Engineer: What surface does this minibinder cover? The target is a carrier domain-containing protein from Streptomyces.

Target sequence: MTATPQASRTRPSAVEVRVPDRAALAAADHRERSSMLDTYVRQELGRLLGIPPQSVDTTGRPMNSLGIGSIAGLELQHRMEAALQVELNLQMLLLANSAAELVDCLAGQLGGDRTSHWSDSGVMA

Starting binder sequence: SNWANMSPEQQRMALQYKYFEIAIKKALRLVREGKMTEEAMERLRKEFEEKAKDLTEEEREKVWKDVEEYVKKLKAEKANQ

The predicted pose of the binder on its target:
Amino acid sequence: MTATPQASRTRPSAVEVRVPDRAALAAADHRERSSMLDTYVRQELGRLLGIPPQSVDTTGRPMNSLGIGSIAGLELQHRMEAALQVELNLQMLLLANSAAELVDCLAGQLGGDRTSHWSDSGVMA
Amino acid sequence: SNWANMSPEQQRMALQYKYFEIAIKKALRLVREGKMTEEAMERLRKEFEEKAKDLTEEEREKVWKDVEEYVKKLKAEKANQ
């Protein structure tokens, strides 16, 4: 019995977004959290922009400059809030200097205690 | 974060995103409760116009157009449940 040469639908249907495991994020160090979050954010942006995640510009410009408007941004916000159990706002999301800056901020926030907060950013500010 | 260093253009966009998010939070509750009537939408618009006086008229029109588009999407999504 030969395997059916069934035209399996190898057509990629959509960019798959894999939500990172929150326990793994909390247990990781900052560098690993940033890496995991960068992967996740690239997948979300790739899905929205219709391009491969590796093609997403996460360092050169804010997300609103990538063509992500209010509606897509709000949907992304809600997805990220659910996935990461954080509170965001649309301005922070769309107007951070880059997605990489947002990722680094989130990595710090998720790795700290419940009041993880000003101490790391105070050094920067 | 670089929020304090936003350009004037980014500051205008930040205000627009702020008011969009506020309006959509209220609209989402109304859609989820099955209370988003044409009258409720008009009341929401009036409230938005009263609160968003620090936007220009053109900016308010842009924000409201996005609100209308998203409410239409929310209603379509609920109808498919």

Analyst: A mostly helical patch, with exposed leucines and an isoleucine among polar residues. The binder's first helix lays Tyr17 and Phe20 across it, the third helix adds Tyr70, and Trp3 reaches over from the N-terminal loop. Every structure here, and every verdict on binding, is computed rather than measured.

Engineer: Is the binder improved by W3R/Q10F?

Analyst: It appears not; predicted binding worsens greatly. The binder's Trp3 lies against target Met92, Leu95 and Ala96, whereas arginine finds no lasting partner. Phe10 gains contact with Leu95, but binder Tyr17 loses its hydrogen bond to target Asn64. A charge may suit that greasy spot poorly, though either swap could be responsible.

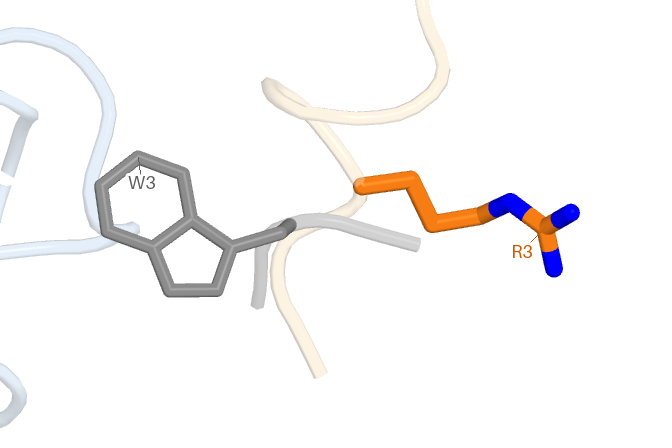
W3R, with no target residue near enough to draw; close-ups show old side chains in gray, new ones in orange and target residues in blue. Dashes in these pictures mark polar contacts in a single prediction; the description keeps to bonds found in a majority of the models.

Engineer: Does D66E/Y70E make it a weaker binder?

Analyst: Yes, much weaker in the prediction. Glu66 hydrogen-bonds to target Ser70, but Glu70 gives up the tyrosine's contacts with target Leu74 and Glu75 and only grazes Ile71. The salt bridge from binder Lys73 to Glu75 also goes. Replacing a ring with an acid over nonpolar surface is a plausible cost.

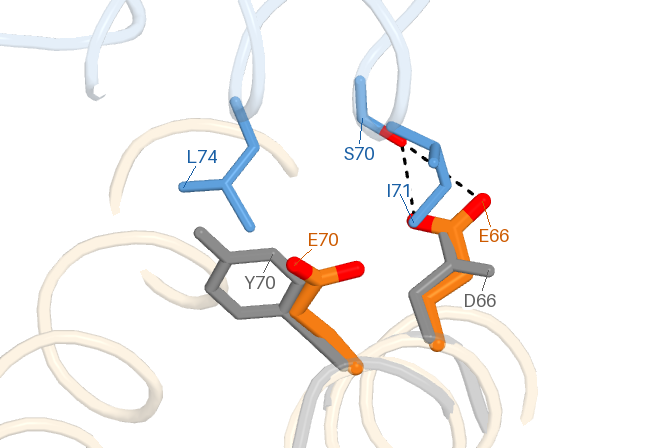
Y70E and D66E beside target Ser70, Ile71 and Leu74.

Engineer: What happens to binding with Y17M/E21R?

Analyst: It is predicted to get far weaker. In the working design, Tyr17 bonds to target Asn64 amid a group of leucines, while Glu21 bonds to target Gln77 and the Leu90 backbone. The mutant cannot be placed reliably, so its contacts are unknown and the two swaps can't be separated.

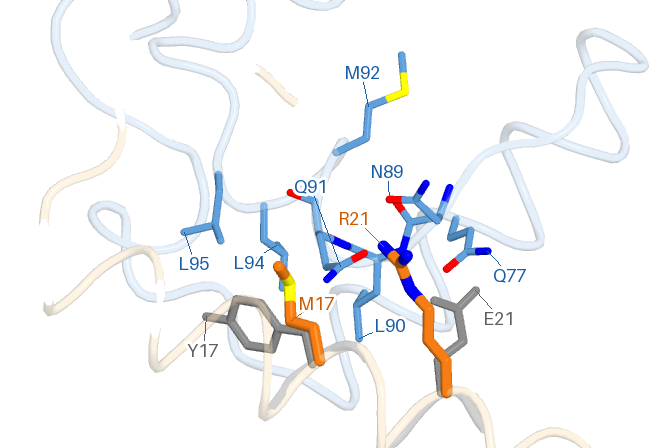
Y17M/E21R laid onto the earlier pose, near target Gln77, Leu90, Leu94 and Leu95.

Engineer: Does E21D/Y70I strengthen or weaken the complex?

Analyst: It weakens the modelled complex. Asp21 keeps the charge but loses the hydrogen bonds to target Gln77 and Leu90, probably because it is too short. Ile70 retains only target Ile71 of the tyrosine's partners. Both swaps shorten the binder's reach, and either may matter.

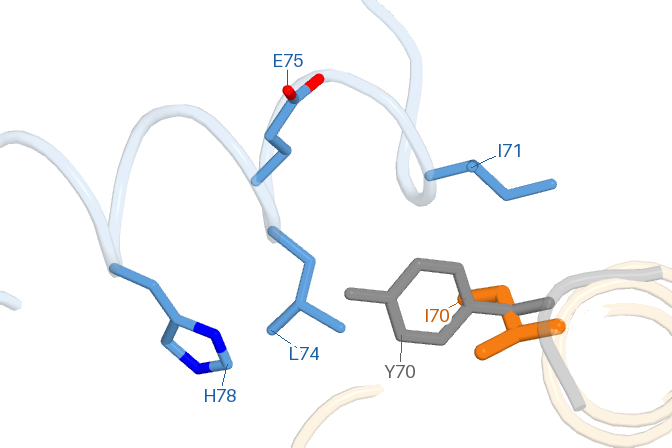
Y70I with target Ile71, Leu74, Glu75 and His78.

Engineer: Would an A14Y/Y17N mutant lose grip on the target?

Analyst: Yes, its predicted grip loosens sharply. Tyr14 gains contact with target Gln91 and Leu95, and Asn17 bonds to target Ser70. However, position 17 lets go of Asn64, Leu94 and Leu95, and binder Trp3 leaves its patch. A tyrosine one turn away apparently doesn't replace the original.

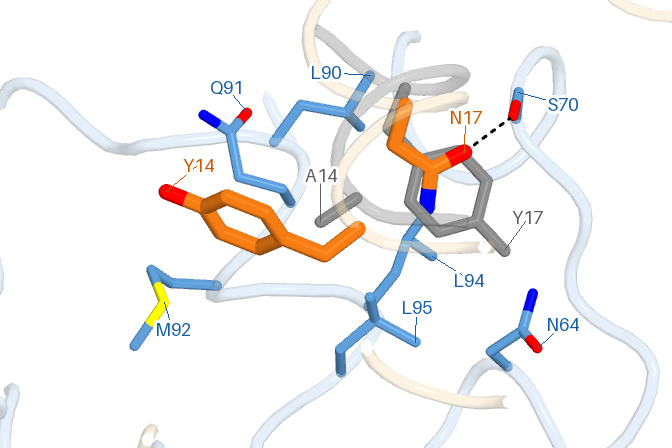
Y17N and A14Y among target Asn64, Ser70, Gln91, Leu94 and Leu95.

Engineer: Does N2S/Q10E improve the binder?

Analyst: It appears not; predicted binding hardly changes. Both original residues only skim the target. Ser2 now hydrogen-bonds to target Asn97 and Glu101, and Glu10 rests against Leu95. Such exposed polar bonds may gain little over bonds to water.

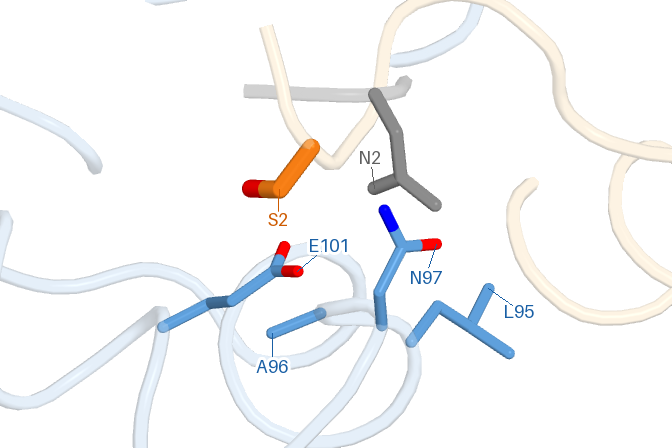
N2S near target Leu95, Ala96, Asn97 and Glu101.

Engineer: Is the binder weaker with A14V/D66E?

Analyst: Yes, it is expected to be far weaker. Valine presses against target Gln91 and Leu95, which alanine only brushes, and Glu66 again bonds to target Ser70. These look like gains, so the contacts don't explain the drop.

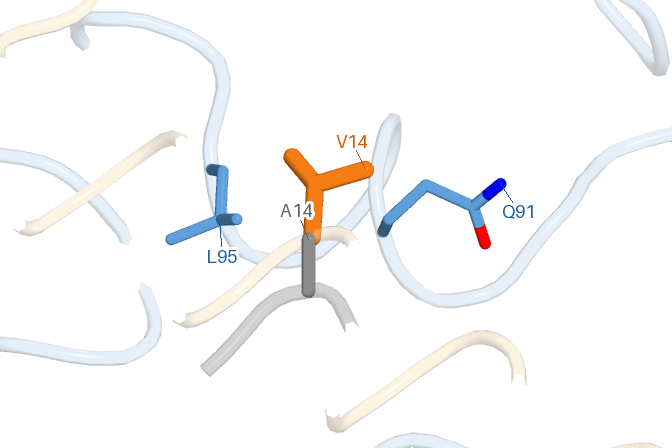
A14V next to target Gln91 and Leu95.

Engineer: What if we go with N2S/W3F?

Analyst: Computed binding is roughly unchanged. Neither new residue holds a consistent contact, so the tryptophan's hold on target Met92, Leu95 and Ala96 is gone at little apparent cost. That suggests lost Trp3 contacts alone don't account for the W3R/Q10F result.

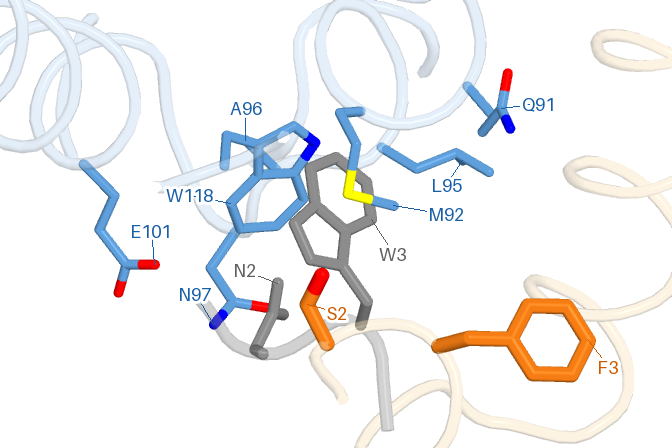
W3F and N2S near target Met92, Leu95, Ala96, Asn97 and Glu101.

Engineer: Does Y17F make the complex stronger or weaker?

Analyst: Far weaker, by prediction. Phenylalanine keeps the tyrosine's contacts with target Leu90, Gln91, Leu94 and Leu95, but has no hydroxyl to bond with Asn64. Binder Trp3 also slips off Leu95 and Ala96. Since only the hydroxyl is removed, its bond probably helps fix the whole binder's position.

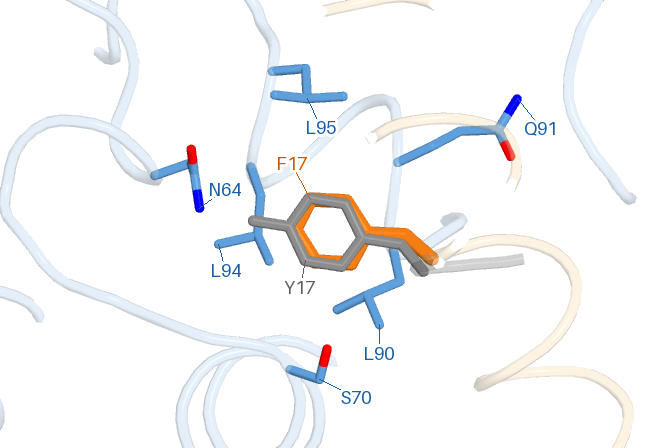
Y17F surrounded by target Asn64, Ser70, Leu90, Gln91, Leu94 and Leu95.

Engineer: Would N2Y loosen the grip?

Analyst: No, the predicted grip tightens, and this mutant becomes the working design. Where asparagine only skims the surface, Tyr2 lies against target Glu101, Asp104 and Cys105 and hydrogen-bonds to Asp104. Its backbone bonds to target Asn97, as does that of binder Ser1, and Trp3 bonds to the target's Met92 backbone. Securing the loop seems to outweigh losing the Lys73 salt bridge.

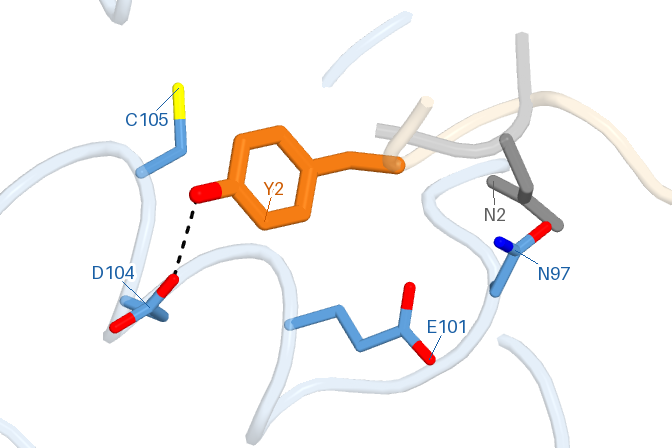
N2Y with target Asn97, Glu101, Asp104 and Cys105.

Engineer: With Tyr2 in place, is the binder improved by Q11F?

Analyst: It appears not; modelled binding worsens. Gln11 only brushes target Met124, and phenylalanine finds no stable partner. The binder's first two residues lose their backbone bonds to target Asn97, so the cost may be an indirect shift of the loop, despite some new contacts nearby.

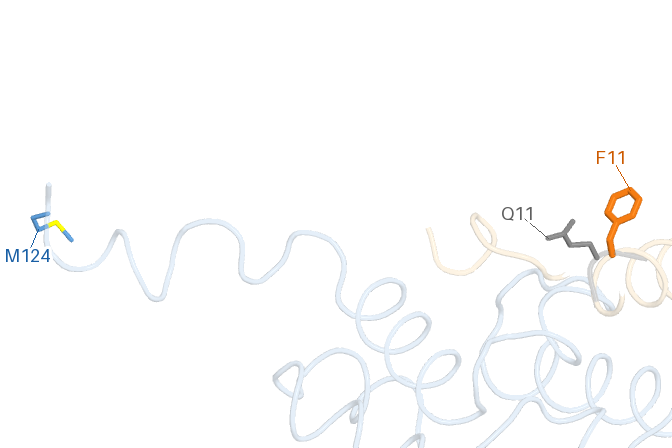
Q11F near target Met124.

Engineer: Does Y2N/G34D make a weaker binder?

Analyst: Yes, weaker as computed. Returning to asparagine gives up the bonds to target Asn97 and Asp104, and binder Trp3 parts from target Trp118. Position 34 stays clear of the target either way, so the reversal is the likelier cause, consistent with N2Y.

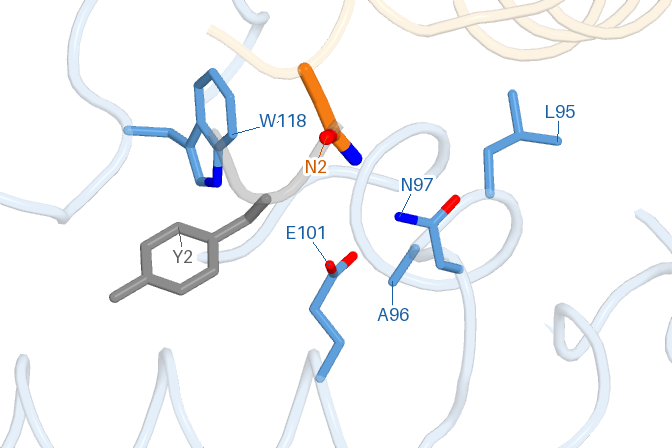
Y2N near target Leu95, Ala96, Asn97, Glu101 and Trp118.

Engineer: What does A4L do to binding?

Analyst: Nothing much, according to the prediction. Ala4 just grazes target Asn97, and leucine makes no lasting contact. The extra nonpolar bulk seems to have nothing to cover.

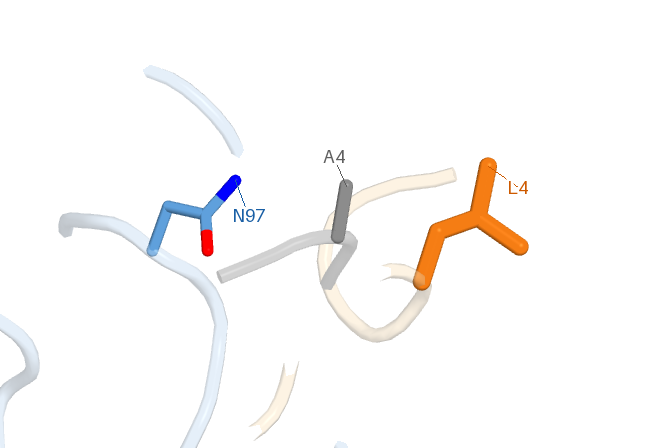
A4L beside target Asn97.

Engineer: Does M13Y/E69I strengthen the complex or weaken it?

Analyst: It is predicted to weaken it greatly. Met13 sits at the fringe of target Asn64 and Leu95, and Glu69 leans on target Ile71. A rigid ring might crowd the area around Asn64, but with no trustworthy placement for the mutant, that remains a guess.

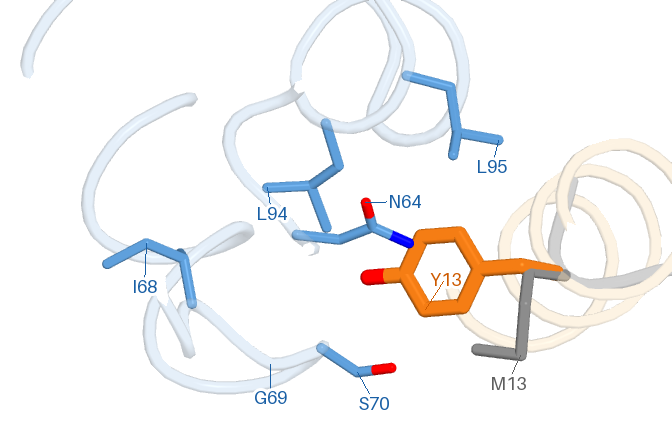
M13Y laid onto the earlier pose, near target Asn64, Ser70, Leu94 and Leu95.

Engineer: Would the binder lose its hold with F20E?

Analyst: Yes, its expected hold loosens greatly. Phe20 covers target Ser70, Ile71, Leu74 and Leu90. Glutamate offers just a hydrogen bond to Ser70, and binder Tyr70 loses Leu74 as well. This single swap suggests that the hydrophobic patch needs nonpolar cover, which a charged group can't supply.

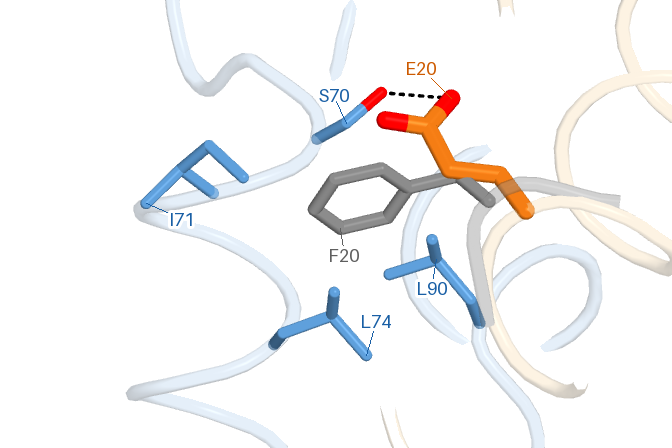
F20E facing target Ser70, Ile71, Leu74 and Leu90.

Engineer: Is E69K an improvement?

Analyst: It appears not; predicted binding stays about level. Lysine leans on target Ile71 just as glutamate does. The contact probably uses the carbon stem they share, so the sign of the charge matters little.

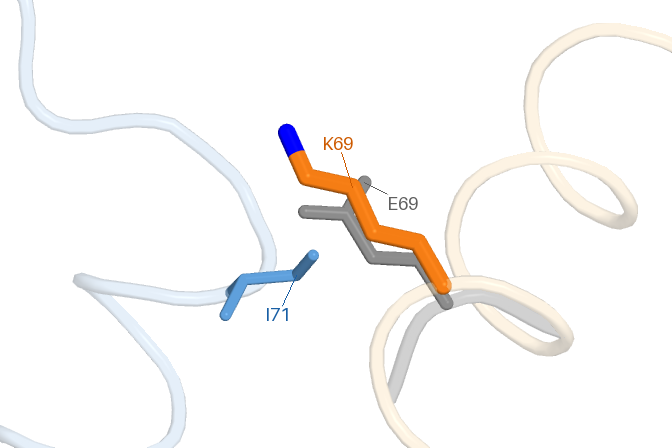
E69K against target Ile71.

Engineer: Does Y2P/I24G weaken binding?

Analyst: No, it is predicted to strengthen it, and both swaps enter the working design. Pro2 gives up target Asp104 and Cys105 but sits against Ala96 and Glu101 and keeps the backbone bonds to Asn97. Gly24 loses most of the isoleucine's contact with target Leu74, while binder Lys25 gains His78. Proline may stiffen the loop and glycine may let the helix settle closer, but neither can be credited alone.

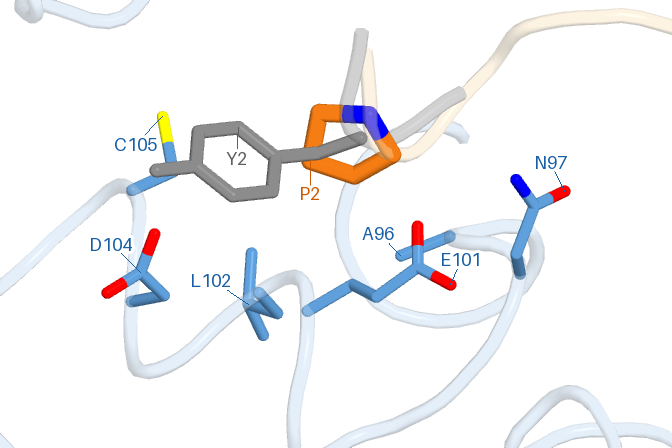
Y2P with target Ala96, Asn97, Glu101, Asp104 and Cys105.

Engineer: Which design comes out best overall?

Analyst: That one, which differs from the start by N2P/I24G. Its predicted binding is far better than the starting binder's, and its interface is modelled with confidence.

Final binder sequence: SPWANMSPEQQRMALQYKYFEIAGKKALRLVREGKMTEEAMERLRKEFEEKAKDLTEEEREKVWKDVEEYVKKLKAEKANQ

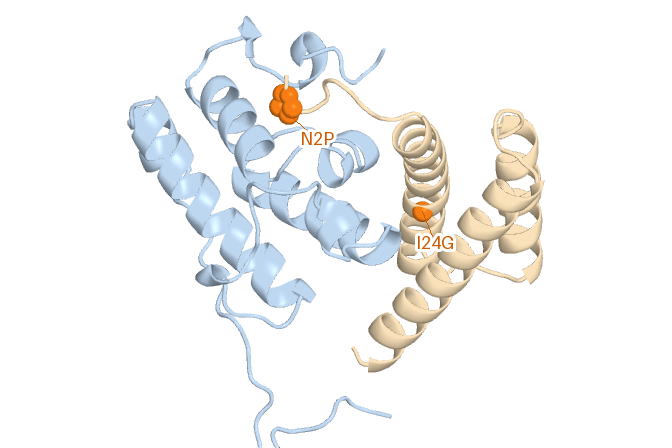
The whole final complex, with the target in pale blue, the binder in pale orange and side chains that differ from the start as orange spheres.

Engineer: So what does this target want from a binder?

Analyst: The predictions favor tyrosine at binder position 17, with its ring among the target's leucines and its hydroxyl on Asn64, and a large nonpolar group like Phe20 over target Ile71, Leu74 and Leu90. Single swaps support both. With evidence only from paired swaps, they also favor Glu21, long enough to reach target Gln77 and the Leu90 backbone, and Tyr70 over Ile71 and Leu74.

At the N-terminus they favor a backbone held against target Asn97, as with Tyr2, or Pro2 alongside Gly24. In the final model, binder Trp3 nestles among target Met92, Leu102, Cys105 and Trp118, although phenylalanine is tolerated in an earlier design. Positions 4 and 69 accept leucine and lysine without predicted gain.

The predictions argue against removing the Tyr17 hydroxyl, putting acids over the hydrophobic patch, or placing phenylalanine at 11. Larger residues at 13, 14 and 66 also call for caution, as they appear only in paired swaps that fare much worse, sometimes despite added contacts.